# Pairing a minibinder with an archaeal UPF0113 protein

An exposed strand edge poses a chemical problem: its backbone groups need hydrogen bonds, and water already supplies them. A binder must replace that water while fitting the side chains nearby. On our target, an archaeal UPF0113 domain-containing protein, the edge lies beside leucine-rich helical surface bordered by glutamates and lysines.

The target sequence: MKDSETFRNINVIEKQIISASLSRISPLFLAILNEIEKFLFIKLSNQRSHIIYPNLYLFSEELHDLLQNLKTHADIISGGINFGFIKKGDFYISLECVEYFYKKGTLLDFKSIRLSEKGEKSILYGNNIAKNMYTTLPINLKKKDFLVVFNDSREIIAIAQSLVDTTNIQNLRPKDIVAINLCDKGYYLRRNQ

The starting minibinder, 63 residues long: MKMRIEIEVDNGSLKIELEFEPINDDPESKKKVFKLAKEALKVMIKQVEEFGGKVKKAELIIE

Predicted starting complex, target first:
Amino acid sequence: MKDSETFRNINVIEKQIISASLSRISPLFLAILNEIEKFLFIKLSNQRSHIIYPNLYLFSEELHDLLQNLKTHADIISGGINFGFIKKGDFYISLECVEYFYKKGTLLDFKSIRLSEKGEKSILYGNNIAKNMYTTLPINLKKKDFLVVFNDSREIIAIAQSLVDTTNIQNLRPKDIVAINLCDKGYYLRRNQ
Amino acid sequence: MKMRIEIEVDNGSLKIELEFEPINDDPESKKKVFKLAKEALKVMIKQVEEFGGKVKKAELIIE
């Protein structure tokens, strides 16, 4: 049996999965999901020897309009901005998507952490975030919170998930890990060299 | 025959790609697909640059 791949708009179930996960990241993002839904596509792969999680892609309106013409002459296999993936019923947003919407001025209510210059160097090597790496934390940090990671210049450098809340962070040692590095820009910089 | 647009970004995280395959083999259909692919390439470069990326290389690859 041949492996098969499908690339199509998201359906209502996939939208519900995305919405549930996004509500924990940015309630303001839910307001735009209805507007971008028609530009969201999912790539499904049926590979028997490997688990490949569904990947989500976002087209700009301009590119999507071009694709309406292109798809009458070609089969679209995949494309767009990496939006994230679905794993075991949860949606995981990509660093690319966070940066895209941040630069558009849309994701203003996400929780964030700011790192020192030394903290930035460490996370860009792929390390998790230790207590001594940050300079600023969000108010009311909770365990498992999604975090956008900024450098001292207020540029996005990573996304992370908190391991701590505000009540227990004072008891930690300087090298104790406070957040897991989900994805960092260092990966892309290392590939480009 | 597959066609793929691939944009290499010098120092950014934004990645945009497009992979597609012409439905018909006739020369007129391939010409239409090629024209539309070139337009898509221009739009994709514009998107990278608008979000602060620096395009190092942008290619339409025919396989």

The binder's second strand pairs with the target from Asp75 to Gly80, and its helix lies across the target's Leu63, Leu66 and Leu70. Every structure and binding outcome here is computed, with nothing measured at the bench. Each round edits the working design, meaning the best one so far.

## Round 1: Glu21 to Lys

For the Lys21 variant, the predicted strength of binding holds steady. This strand position bonds to the target's Asp75 through the backbone, which lysine does just as glutamate did. Reversing the charge adds no salt bridge, and Glu21 stays.

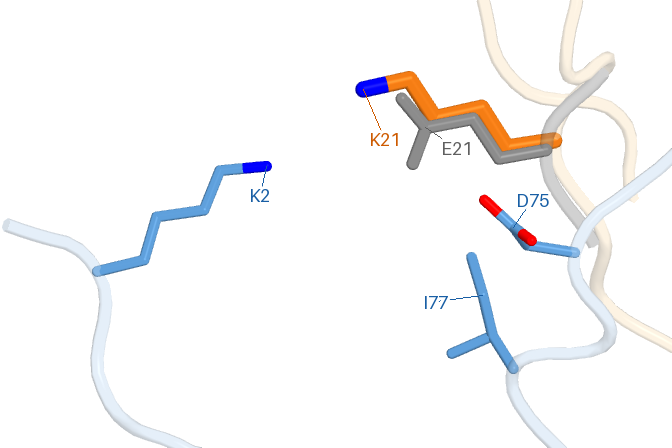
Binder Glu21 to Lys near the target's Lys2, Asp75 and Ile77, with the old side chain gray, the new one orange and target residues blue. The close-ups each come from a single predicted structure, whose polar contacts are dashed; only those that persist from model to model count as bonds in the text.

## Round 2: Phe20 to Tyr and Val43 to Ile

By the model's reckoning, this variant is a weaker binder than the working design. Strand position 20 still meets the target's Leu70, Ala74 and Ile76, and helix position 43 still meets Glu62, Leu63 and Leu66. Tyrosine's hydroxyl may be unwelcome in nonpolar surroundings, though the edits are not separated. Both are dropped.

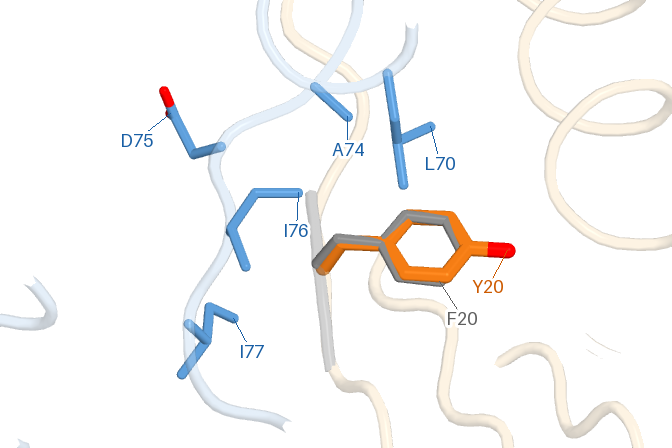
Binder Phe20 to Tyr beside the target's Leu70, Ala74, Asp75, Ile76 and Ile77.

## Round 3: Pro22 to Ile and Val33 to Trp

Our model estimates that this pair diminishes binding. Position 22, at the strand's end, only grazes the target either way. On the helix, Trp33 keeps the target's His73 but trades Ala74 for Leu70, while the binder's Leu36 loses the target's Asn69. The bulky ring may crowd the interface, or proline's rigidity may be missed. Neither edit is kept.

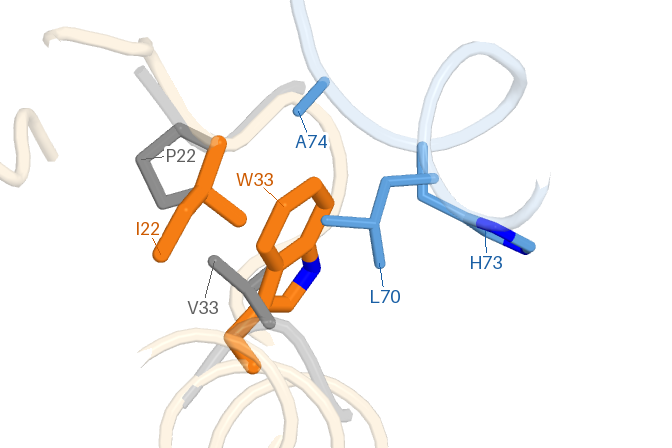
Binder Val33 to Trp and Pro22 to Ile with the target's Leu70, His73 and Ala74.

## Round 4: Phe20 to His and Val33 to Ile

As for these edits, the binder is predicted to bind far worse. His20 has the same neighbors as phenylalanine, and Ile33 even adds the target's Leu70, although the binder's Leu18 loses the target's Phe59. A polar ring at position 20 is a plausible culprit, as in round 2, but again it has company. Both edits are discarded.

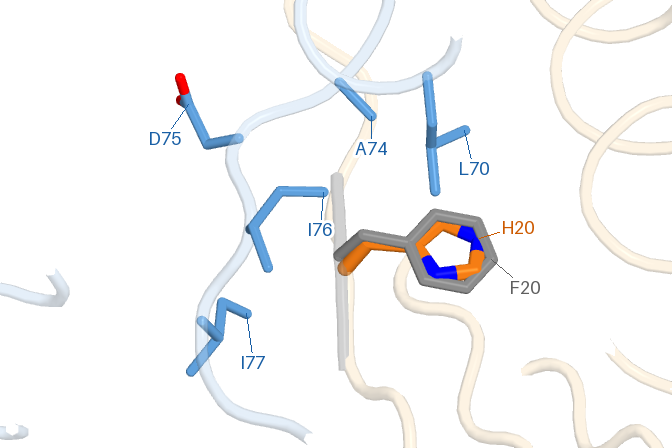
Binder Phe20 to His beside the target's Leu70, Ala74, Asp75, Ile76 and Ile77.

## Round 5: Leu36 to Val and Gln47 to Glu

With these helix edits installed, the model expects an equivalent binder. Val36 keeps the target's Leu70 and swaps Asn69 for Leu66. Glu47 retains the hydrogen bond to the target's Ser60 but brings a like charge near Glu62. The binder's Ser29 gains a bond to the target's His73, so gains and losses may cancel. The working design stands.

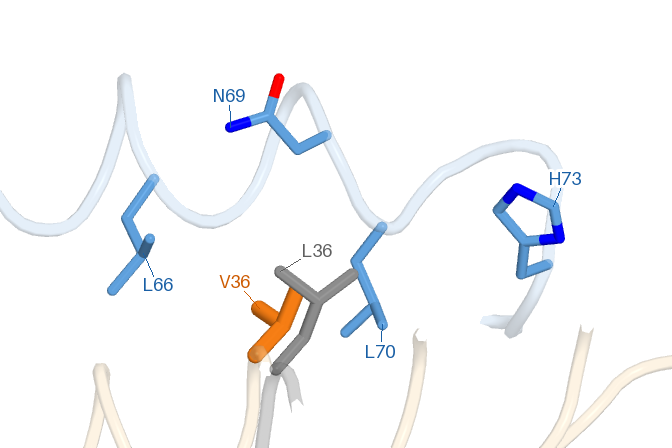
Binder Leu36 to Val with the target's Leu66, Asn69, Leu70 and His73.

## Round 6: Glu17 to Leu

Of the two, the working design and the Leu17 variant, neither is predicted to bind better. Position 17 pairs with the target's Gly80 through backbone atoms, which leucine supplies equally well. The edit is set aside.

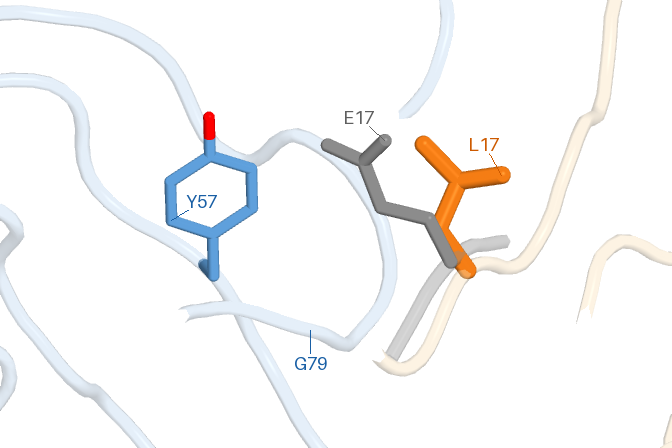
Binder Glu17 to Leu near the target's Tyr57 and Gly79.

## Round 7: Leu14 to Glu

For the Glu14 variant, computed binding strength is about unchanged. Leucine in this loop only brushes the target's Ile81 and Glu96, so there may be little to lose. Glutamate sits near the like-charged Glu99 of the target, apparently at little cost. Leu14 remains.

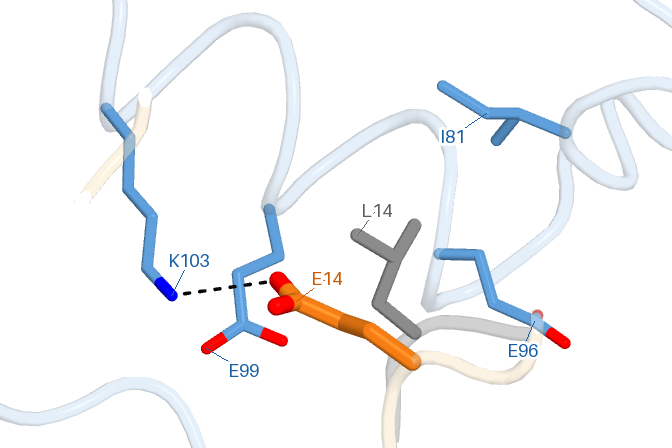
Binder Leu14 to Glu among the target's Ile81, Glu96, Glu99 and Lys103.

## Round 8: Lys46 to Arg

By the model's reckoning, the Arg46 variant is as good a binder as the working design. Both side chains reach from the helix to form a salt bridge with the target's Glu62, suggesting that either positive group serves. Lysine stays.

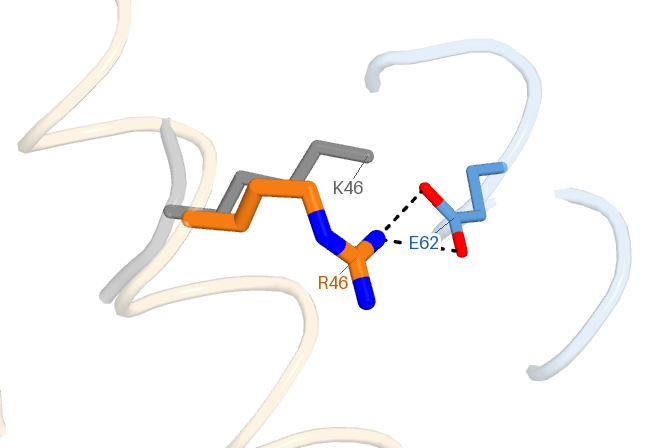
Binder Lys46 to Arg facing the target's Glu62.

## Round 9: Asn11 to Glu

Our model estimates that this edit leaves binding much the same. Neither residue at this loop position makes lasting contact with the target, which probably explains the indifference. Asn11 is retained.

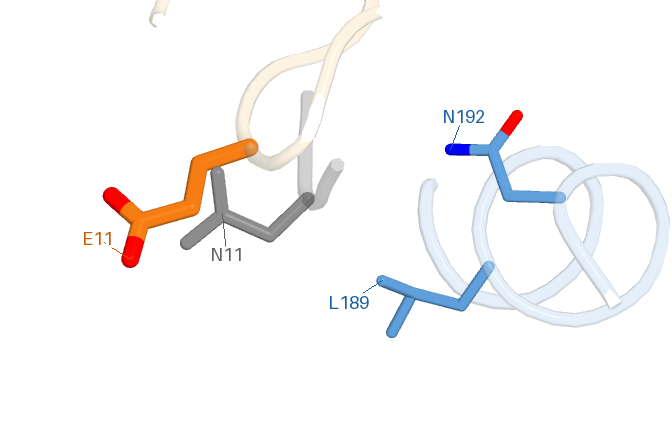
Binder Asn11 to Glu near the target's Leu189 and Asn192.

## Round 10: Glu17 to Thr and Val43 to Ile

As for this pair, the binder ends up binding better in the prediction. Thr17 keeps the backbone pairing with the target's Gly80, and Ile43 keeps Glu62, Leu63 and Leu66. Elsewhere, the binder's Leu14 now rests against the target's Tyr100, and its Gln47 moves its hydrogen bond from Ser60 to that tyrosine.

Threonine favors strands, and isoleucine offers the leucines more nonpolar surface. Either could help, but neither is tested alone. Both enter the working design.

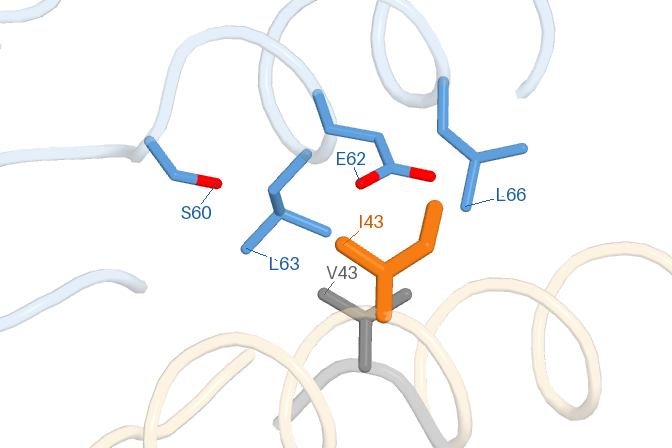
Binder Val43 to Ile beside the target's Ser60, Glu62, Leu63 and Leu66.

## Round 11: Glu39 to Leu

With Leu39 installed, the binder is predicted to be equivalent. This helix position touches the target's Leu66 before and after, and glutamate's carbon stem may already provide enough cover. Glu39 stays.

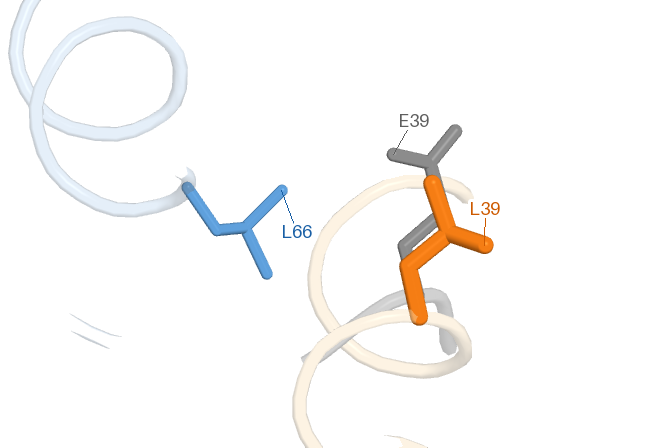
Binder Glu39 to Leu next to the target's Leu66.

## Round 12: Glu19 to Tyr

Between the working design and the Tyr19 variant, the model favors neither. Both residues pair with the backbone of the target's Ile77 and Ser78 and lean against Ile77. The ring finds no new partner and is not adopted.

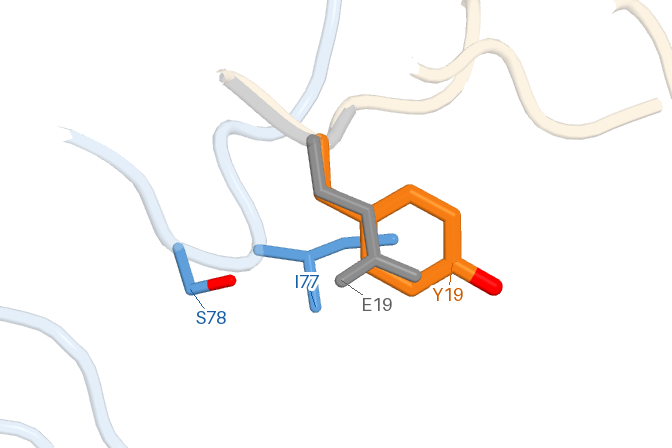
Binder Glu19 to Tyr alongside the target's Ile77 and Ser78.

## Round 13: Gly12 to Ser

For the Ser12 variant, the predicted strength of binding grows. Glycine has no stable target contact, whereas serine hydrogen-bonds to the target's Glu99, a good acceptor for a hydroxyl. The binder's Asn11 gains a backbone bond to the target's Lys185, while its Ser13 exchanges contact with Lys185 for Leu95. Serine may also steady the loop, being less flexible than glycine. It joins the working design.

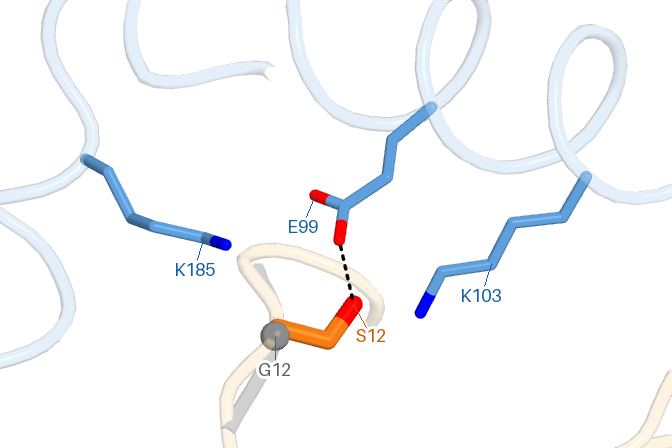
Binder Gly12 to Ser with the target's Glu99, Lys103 and Lys185.

## Round 14: Lys15 to Glu and Leu18 to Tyr

By the model's reckoning, this variant is a far weaker binder than the working design. On the strand, Glu15 forms a salt bridge with the target's Arg191, where lysine only skimmed Gly80 and Ile81. Tyr18 keeps the target's Phe59 but trades Leu67 for Leu70.

Meanwhile, the binder's loop loses its Lys185 bond and some of its bonding to Glu99. Either edit might have displaced it, and the new salt bridge does not compensate. Both are dropped.

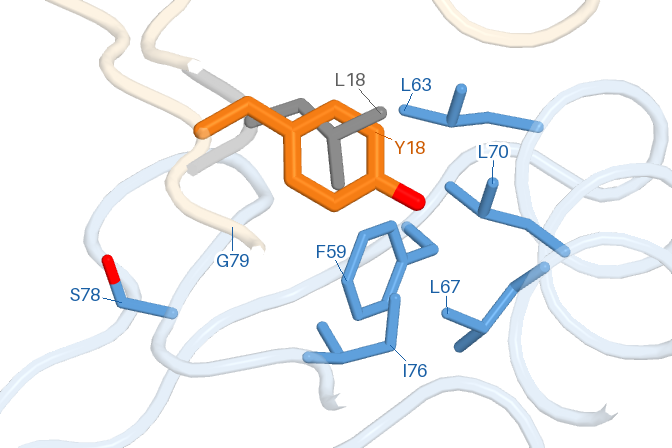
Binder Leu18 to Tyr among the target's Phe59, Leu63, Leu67, Leu70, Ile76, Ser78 and Gly79.

## Round 15: Asn11 to Trp

Our model estimates that Trp11 diminishes binding. Its backbone still bonds to the target's Lys185, but the binder's Ser13 loses Leu95 and its hydrogen bonds to Glu99. Glutamate was tolerated here before Ser12 arrived, so tryptophan's bulk may be disturbing a loop that is now more closely engaged. Asn11 stays.

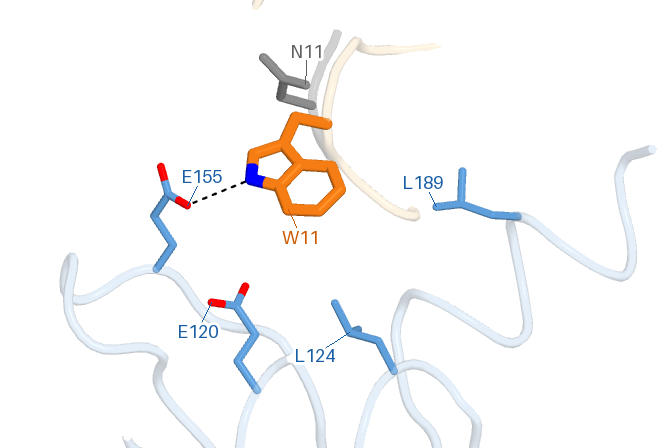
Binder Asn11 to Trp with the target's Glu120, Leu124, Glu155 and Leu189.

## Round 16: Leu18 to Phe and Gln47 to Arg

As for these edits, the binder is expected to bind worse. Phe18 adds the target's Leu63 and Leu70 to Phe59 and Leu67, but Arg47 gives up the Tyr100 hydrogen bond and only grazes Ser60 and Glu62. Crowding by the ring, the lost bond or both could be responsible. Neither edit is kept.

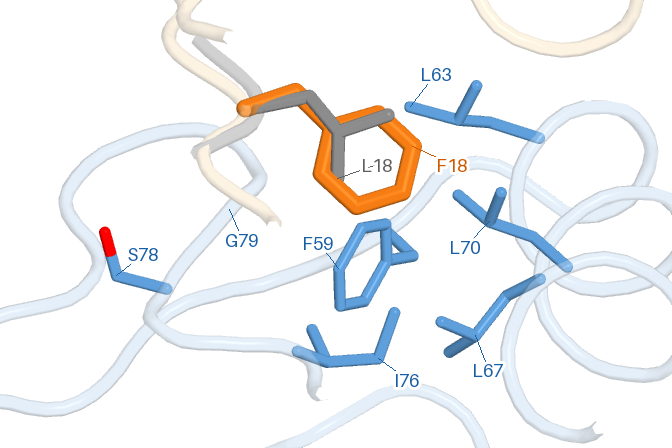
Binder Leu18 to Phe among the target's Phe59, Leu63, Leu67, Leu70, Ile76, Ser78 and Gly79.

## What this target wants

The best design overall comes from round 13 and carries Ser12, Thr17 and Ile43. It is predicted to bind far better than the start, with a confidently modelled interface.

Its sequence: MKMRIEIEVDNSSLKITLEFEPINDDPESKKKVFKLAKEALKIMIKQVEEFGGKVKKAELIIE

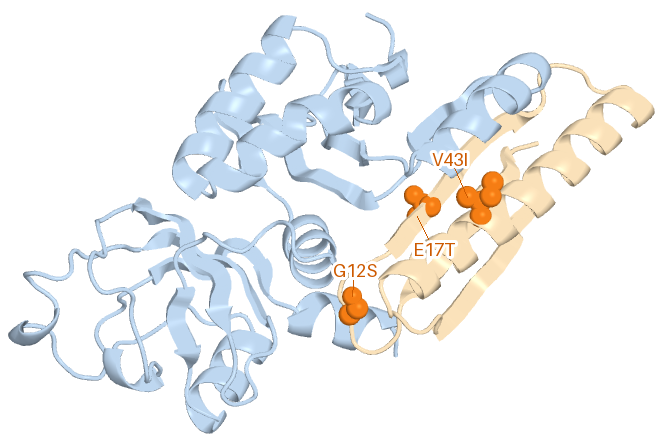
The final complex, with the target pale blue, the binder pale orange and side chains that differ from the start as orange spheres.

The predictions favor a strand whose backbone pairs with the target's edge through binder positions 17, 19 and 21, where the side chains tried have some latitude. Between them, Leu18 and Phe20 cover the target's Phe59, Leu67, Leu70 and Ile76. Aromatic rings at 18 and polar rings at 20 look best avoided, as does tryptophan at 33, though each came with a second edit.

On the binder's helix, the favored arrangement has nonpolar Leu36, Ile43 and Met44 against the target's leucines, a positive charge at 46 for Glu62, and Gln47 bonding to Tyr100. In the loop, the predictions favor small hydroxyl side chains at 12 and 13 for the target's Glu99, without a bulky tryptophan at 11. Throughout, an added contact seems worth little if it unsettles those already in place.